Designing a minibinder against a bacterial GNAT acetyltransferase

The target was a bacterial acetyltransferase of the GNAT family, whose members typically transfer acetyl groups from acetyl-CoA to their substrates.

Target sequence: MIRKAVLDDIDLIEDTYNEHFKYEIEHEAYTVFKKGVYPTRADAERAINLKTMFVYEENRSIGGSIIIDKVQPTEYADIPWKGNFSKDEVMVIHLLMVRPSMSGKGIATLLIGYAVELAKTYNCKTLRLDTGSQNIPAVSLYKKNGFEIVASAPKKVGDVIAHKNHLYLERVL

Starting binder, 75 residues: SLVDILKTDKDIDAFVDKIFKALGGNNLEADDVLAAAADAMSDKEMLDIMAALSGKKKVTKEEFKAVLVEHLKKQ

Modelled complex:
């Protein structure tokens, strides 16, 4: 079941982050996520308080989470998106995370599908996201879910390049 | 929802003053201001106001009021 996260979920959400970090120690690391930096428990609490975090719940466990809102990172202004949409017409996916021990169950596809339906409910015209260019599994997943790569560019924090190679993806609804 | 409780400019002033007084400042983290206002907002209002504040790490009382006024005019 996919539902809005609540503060009582915070320990289980943090467990998904910790399982991911452990997995990347033992296997090839594809994400730019880094323990102690991003994502953190505080990042999840913030999104829950803003009502923008959603979870996949199964048997009183959390298998994955996603942040869905209308906040475009500042570098999105420089990306050649497929259409000229106002801020109110753009939904953004942030921090899609699936617990490694529950991988291969289609949870990420279900969370992406939930984001698409939420965007339609709020009359958005498009969904946008970005991911590290070396995150081949995520890129493949988004493309299977109707997203197209629209640019390759650095990821910035302020004026500083945080990551040299990010892919920017969009699904027009 | 904000559209149900904020009918006049005076209502908006009182709402904004209450939030900034409770948080104890005049130029505050946008996410903290939004979280403090969340119970008064519908899900759609939260998403739209977050979009309007996009790119601002901090927000003043005057800036938050301006965003609320602009949002309510579109309703």
């Amino acid at each position: 079941m996919i539902r809005k996260a609540v503060l009582d979920d915070i320990d289980l959400i943090e467990d998904t982050y910790n399982e991911h970090f452990k997995y990347e120690i033992e296997h090839e690391a594809y994400t730019v996520f880094k323990k102690g930096v991003y994502p953190t428990r505080a990042d999840a609490e913030r999104a829950i308080n803003l009502k923008t975090m959603f979870v996949y719940e199964e048997n009183r466990s959390i298998g994955g989470s996603i942040i869905i809102d209308k906040v475009q990172p500042t570098e999105y202004a420089d990306i050649p998106w497929k259409g000229n949409f106002s801020k109110d017409e753009v939904m953004v996916i942030h921090l899609l995370m699936v617990r490694p021990s529950m991988s291969g169950k289609g949870i990420a596809t279900l969370l992406i599908g939930y984001a698409v339906e939420l965007a339609k409910t709020y009359n958005c015209k498009t969904l946008r996201l970005d991911t590290g260019s070396q995150n081949i599994p995520a890129v493949s997943l988004y493309k299977k879910n109707g997203f197209e790569i629209v640019a390759s560019a650095p990821k910035k924090v302020g004026d500083v390049i945080a990551h040299k190679n990010h892919l920017y993806l969009e699904r027009v609804l | 929802s904000l559209v149900d409780i904020l009918k006049t400019d005076k209502d908006i002033d009182a709402f904004v003053d209450k939030i900034f007084k409770a948080l104890g400042g005049n130029n505050l983290e946008a996410d903290d201001v939004l979280a403090a206002a969340a119970d008064a907002m519908s899900d759609k209002e939260m998403l739209d106001i977050m979009a309007a504040l996009s790119g601002k790490k901090k927000v003043t009382k005057e800036e938050f009021k301006a965003v609320l006024v602009e949002h309510l005019k579109k309703q």

The site on the target included helical residues R46, N49, L50, K87, D88 and Y122, strand residues K4, I68, D69 and M91, and loop residues K51, T52, K70 and V71. The starting binder met it with helices 2 and 3. All structures and binding effects came from evaluating computer models, not from measurement. Each candidate was compared with the parent sequence, the best design up to that point.

1. The first candidate was M41K/L47F. Loop residue M41 had grazed target K51, while L47 in helix 3 had rested against target D69, K70 and Y122. Predicted affinity decreased sharply, and the starting design remained the parent. No reliable binding pose emerged, so neither change could be singled out.

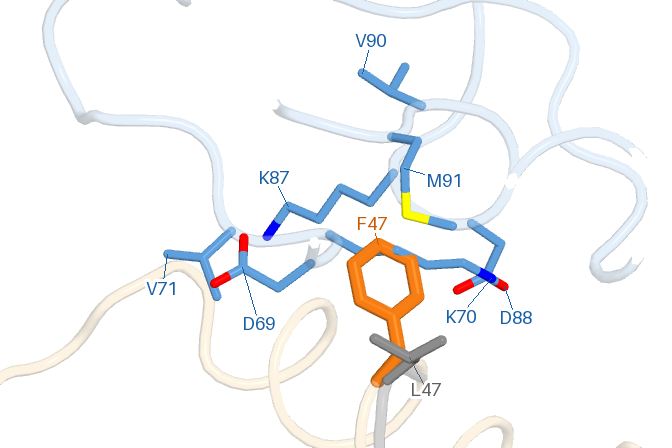
L47F superimposed on the parent's pose near target D69, K70 and M91, with the old side chain gray, the new one orange and target residues blue. Here and below, any dashes link polar atoms that lie close in one sampled model; the discussion ignores those that don't recur across predictions.

2. In L34I/K44D/M46Q, both L34 (helix 2) and M46 (helix 3) had contacted target L50, and K44 (helix 3) had lain against target Y122. This candidate was predicted to bind far worse and could not be placed with confidence. Reshaping one hydrophobic partner of target L50 while making another polar may have been costly.

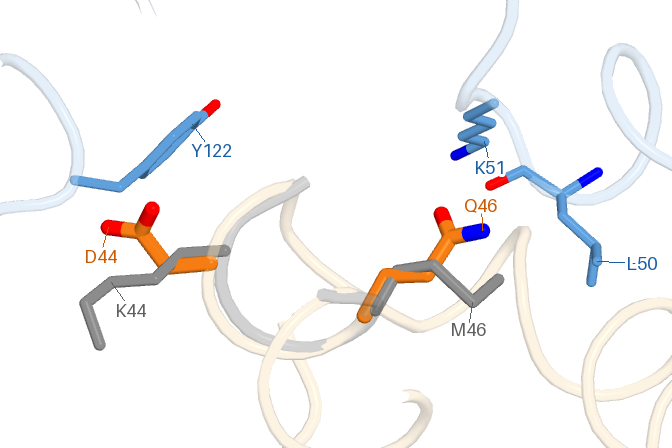
M46Q and K44D superimposed on the parent's pose near target L50, K51 and Y122.

3. K44E/M50Q altered helix 3, where K44 had touched target Y122 and M50 had touched target L50, T52 and V71. Predicted affinity increased, and this became the parent sequence. E44 stayed against target Y122, Q50 met target K70 and V71, and binder A51 and S54 reached target K87. Salt bridges to target R46 and K70 and the binder's L34 contact were lost, so the contacts offered no simple explanation.

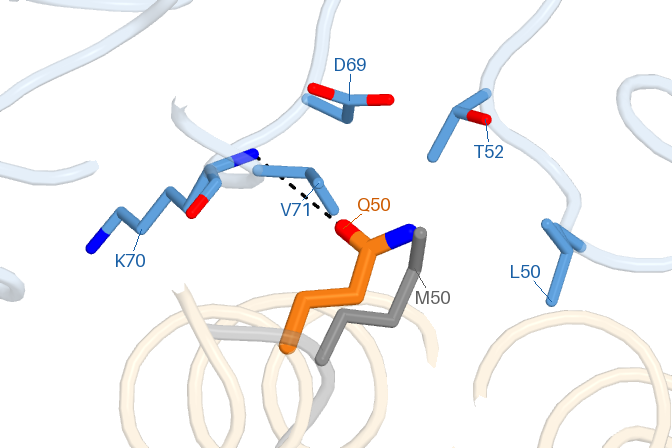
M50Q with target L50, T52, K70 and V71.

4. D39T/E44A replaced two acidic residues: D39 in helix 2, with no persistent target contact, and E44, beside target Y122. The candidate was predicted to bind better, and both changes were kept. T39 remained uninvolved, while A44 still touched target Y122. A methyl group apparently sufficed against that ring, although either change could have supplied the gain.

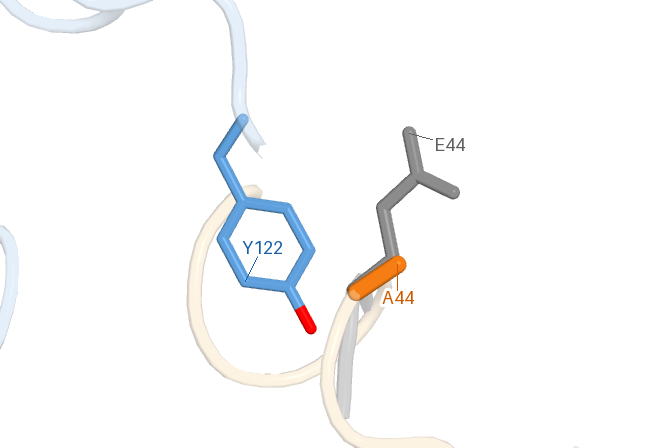
E44A with target Y122.

5. Next came D31L/L47I/S54V. D31 in helix 2 had touched target R46, and L47 had contacted target D69, K70, M91 and Y122. Loop residue S54 had hydrogen-bonded with target Q72 and K87. The candidate was predicted to bind much worse, with no dependable pose. Removing polar groups or branching residue 47 close to the backbone could have contributed.

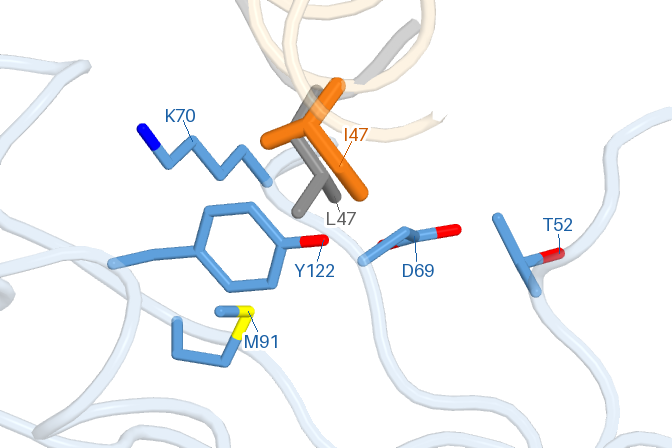
L47I with target D69, K70, M91 and Y122.

6. In I5K/D32K/A35Y, loop residue I5 had made no lasting target contact. In helix 2, D32 had brushed target R46, and A35 had brushed target N49 and L50. Predicted affinity rose, giving a new parent. Y35 packed against target N49 and L50, both salt bridges and the L34 contact returned, and backbone hydrogen bonds to target K51 disappeared. Neither new lysine engaged the target, so the ring's added surface was a plausible, unproven cause.

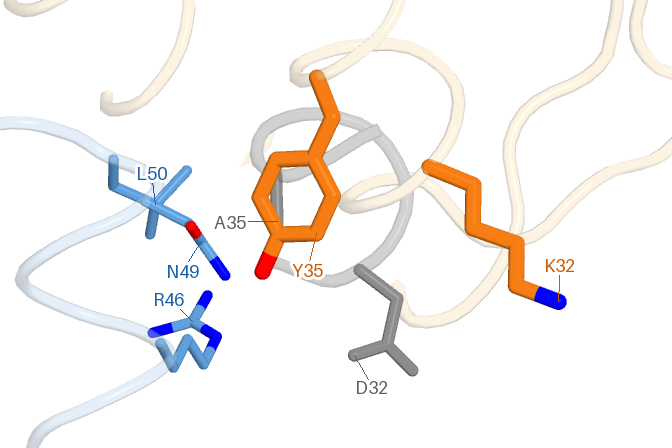
A35Y and D32K with target R46, N49 and L50.

7. L34Q/D43N/L47D changed the contacts of L34 with target L50 and of L47 with target D69 and Y122, along with a salt bridge from D43 (helix 3) to target K4. A large decrease in affinity was predicted, and the pose was unresolved. Asparagine cannot form that bridge, and D47 would probably have been repelled by target D69.

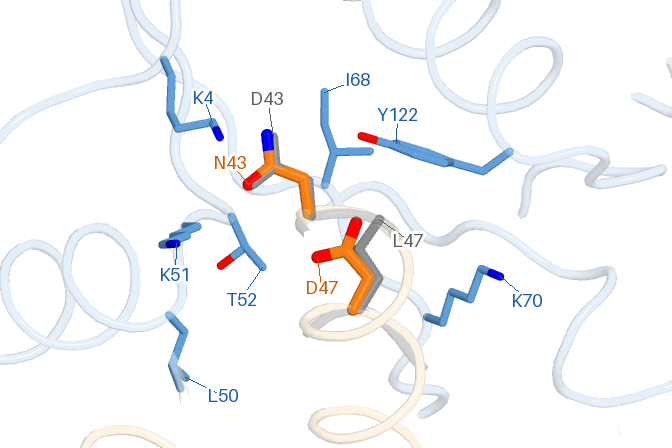
L47D and D43N superimposed on the parent's pose near target K4, K70 and Y122.

8. Before D31K/L34T/A44L, D31 had paired with target R46, L34 had touched target L50, and A44 had touched target Y122. This candidate was predicted to bind far worse and lacked a trustworthy pose. A lysine facing arginine would turn attraction into repulsion, one possible cause among the three changes.

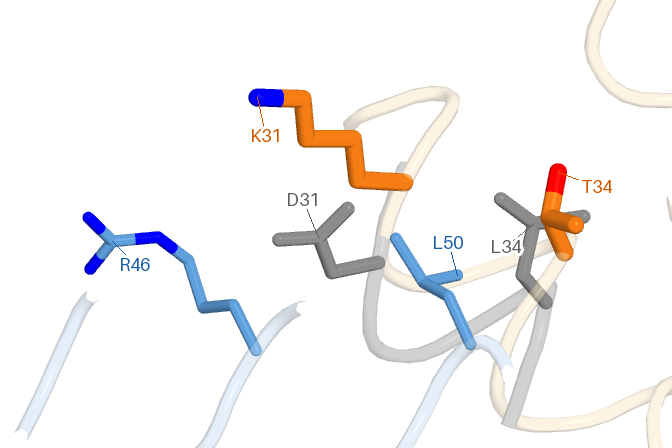
D31K and L34T with target R46 and L50.

9. L47F/K57G paired a change at L47, then against target D69 and Y122, with one at K57, a loop residue without steady target contact. Predicted affinity decreased. F47 additionally reached target K70 and M91, and backbone hydrogen bonds to target K51 returned, but Q50 left target L50. The wider contacts did not explain the decline; the ring may have fitted less well, or glycine may have loosened the loop.

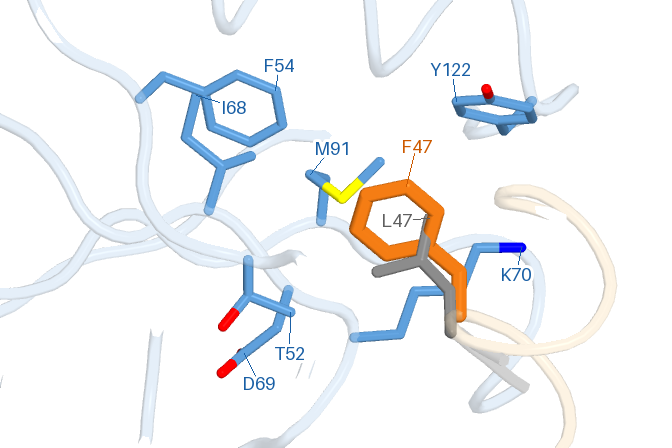
L47F with target D69, K70, M91 and Y122.

10. In A44I/D48N/K74Y, A44 had touched target Y122. D48 (helix 3) had formed a salt bridge with target K70 close to the like-charged target D88, which paired with binder K74 (helix 4). The candidate was predicted to bind worse. I44 kept its contact, N48 made only a hydrogen bond to target K70, and Y74 disengaged. Losing two ion pairs probably outweighed any relief of repulsion.

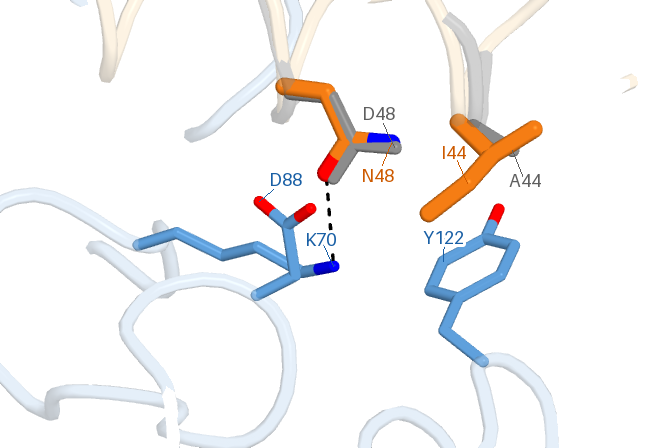
D48N and A44I with target K70, D88 and Y122.

11. D31N/S54A changed the partners of target R46 and V71, held respectively by a salt bridge and by packing. Predicted affinity fell. A54 still met target V71, but N31 only skimmed target R46 and L50. Because asparagine resembles aspartate in size, the lost charge was a likely factor, though S54A may have shared responsibility.

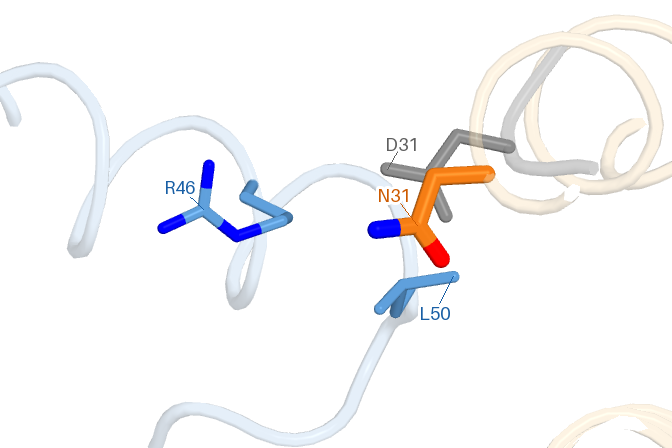
D31N with target R46 and L50.

12. For L34Q/A44V/A51M, the original residues had lain against target L50, Y122 and K70, respectively. The candidate was predicted to bind much worse, and modelling settled on no clear pose. Glutamine may have suited the target leucine poorly, or the enlarged residues may have crowded helix 3 away.

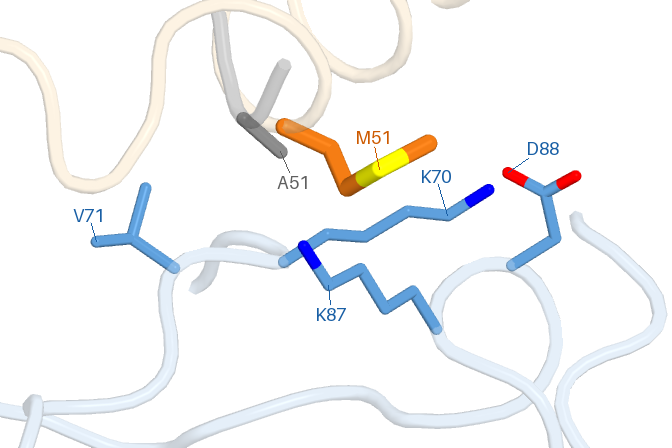
A51M with target K70, V71, K87 and D88.

13. A51D/A52S replaced neighboring helix 3 alanines, the first against target K70 and the second just reaching target K87. Predicted affinity dropped steeply, leaving the pose uncertain. Despite the nearby lysines, aspartate may have been too large or too polar here, and both new residues favor helices less than alanine does.

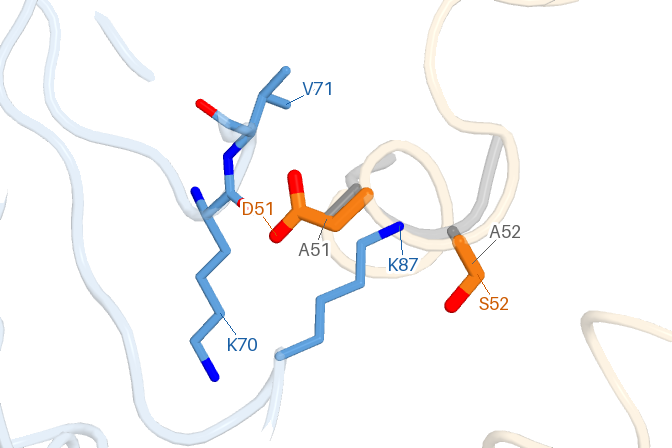
A51D and A52S superimposed on the parent's pose near target K70, V71 and K87.

14. L34G/L47D/A51L changed residues that had contacted target L50 (L34), D69 and Y122 (L47), and K70 (A51). This candidate was predicted to bind far worse, without a credible pose. Two leucine contacts were removed, and a third departure from A51 was consistent with limited room there, although none of those departures was tested alone.

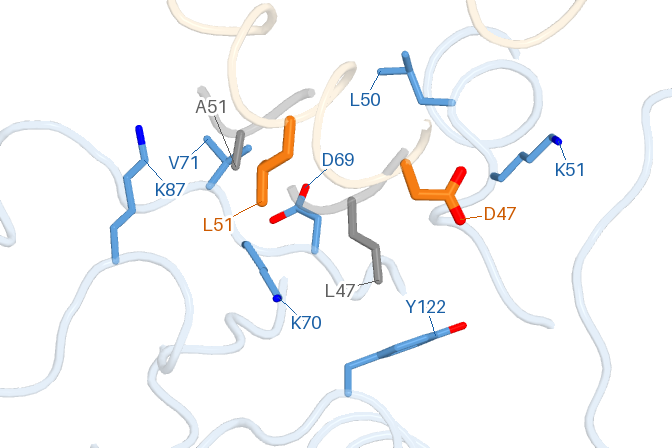
L47D and A51L superimposed on the parent's pose near target L50, D69, K70 and Y122.

15. In L23A/N26E/M46F, L23 (helix 1) and N26 (a loop) had no sustained target contact, whereas M46 had rested on target L50. Predicted affinity increased greatly, and all three changes were carried forward. F46 stayed on target L50, which gained binder A38 and lost Q50 as a partner. Y35 extended to target R46, and L47 regained target K70. The rigid ring plausibly seated both helices better, though the other changes could have helped indirectly.

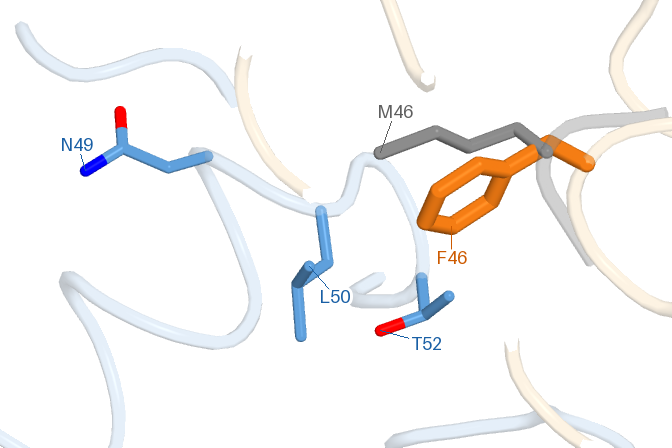
M46F with target N49, L50 and T52.

16. Q50N/K74Y changed Q50, which had contacted target V71, and K74, the salt-bridge partner of target D88. The candidate was predicted to bind worse. The shorter N50 only grazed target L50, D69 and V71, Y74 again made no stable contact, and A38 shifted from target L50 to K51. Reduced reach and the missing ion pair probably both mattered.

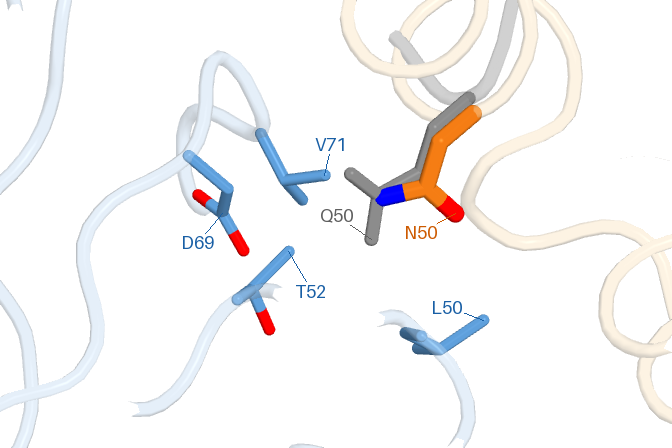
Q50N with target L50, D69 and V71.

17. F46M/S54A altered the residues against target L50 and V71, respectively. A decrease in affinity was predicted. Both new residues kept those contacts, but Y35 left target R46, A38 left target L50, and Q50 returned to it. This reversal supported a role for F46, although S54A had also appeared in an earlier unfavorable candidate.

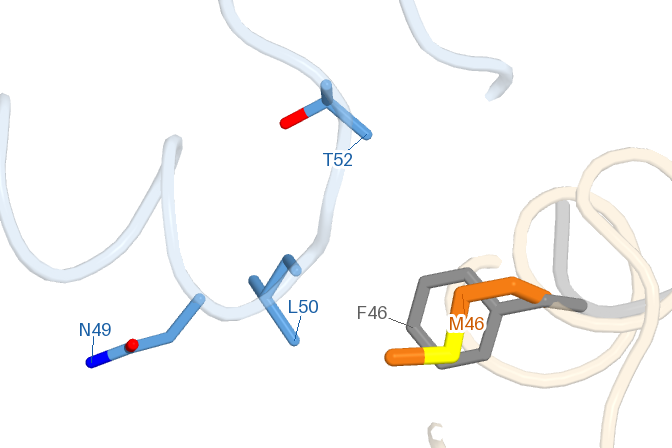
F46M with target N49, L50 and T52.

18. In T39I/F46M/D48Y, T39 had lightly touched target K51, F46 had packed against target L50, and D48 had paired with target K70 while touching target D88. The candidate was predicted to bind far worse. I39 made no steady contact, M46 and Y48 retained only marginal ones, and the salt bridges to target K70 and D88 vanished. Weaker hydrophobic packing and lost charge pairing likely compounded each other.

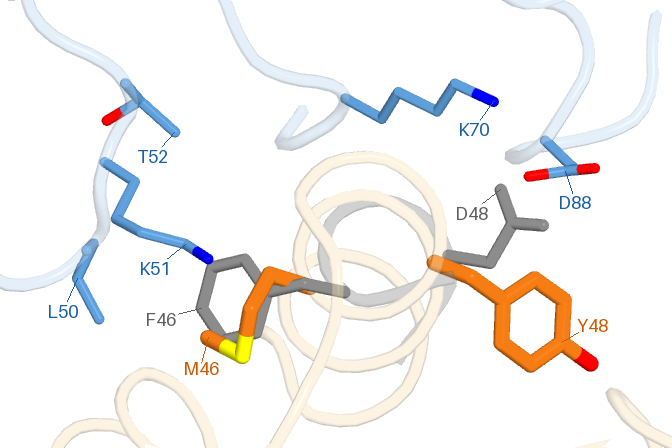
D48Y and F46M with target L50, K51, K70 and D88.

The best design overall was candidate 15, carrying I5K/L23A/N26E/D32K/A35Y/D39T/K44A/M46F/M50Q. It had a confidently modelled interface and was predicted to bind far better than the starting binder.

Final sequence: SLVDKLKTDKDIDAFVDKIFKAAGGENLEADKVLYAAATAMSDAEFLDIQAALSGKKKVTKEEFKAVLVEHLKKQ

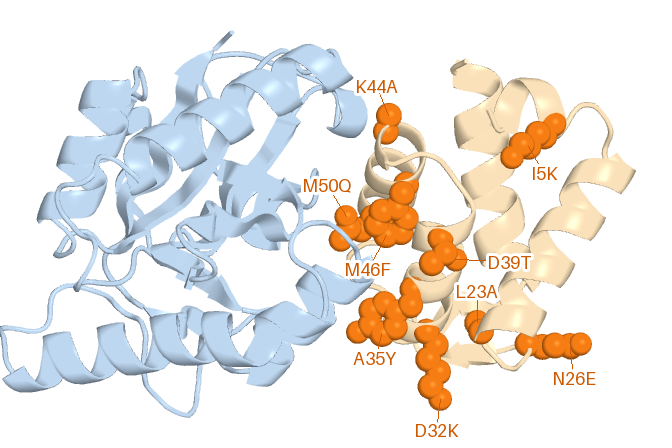
The final complex, with the target pale blue, the binder pale orange and side chains that differ from the start as orange spheres.

For this target, the predictions favored hydrophobic packing around target L50, supplied by binder Y35, A38 and F46, with leucine retained at binder position 34. Along helix 3, they favored L47 against target D69, K70, M91 and Y122, and small alanines at binder positions 44 and 51. Polar binder residues Q50 and S54 met target V71. Complementary charges completed the interface: binder D31, D43, D48 and K74 paired with target R46, K4, K70 and D88, respectively.

The predictions disfavored neutralizing or reversing those charges, replacing binder L34 or L47, enlarging A51 and shortening Q50. Because changes were always made in groups, these preferences were inferred from combinations and were best supported where a pattern recurred.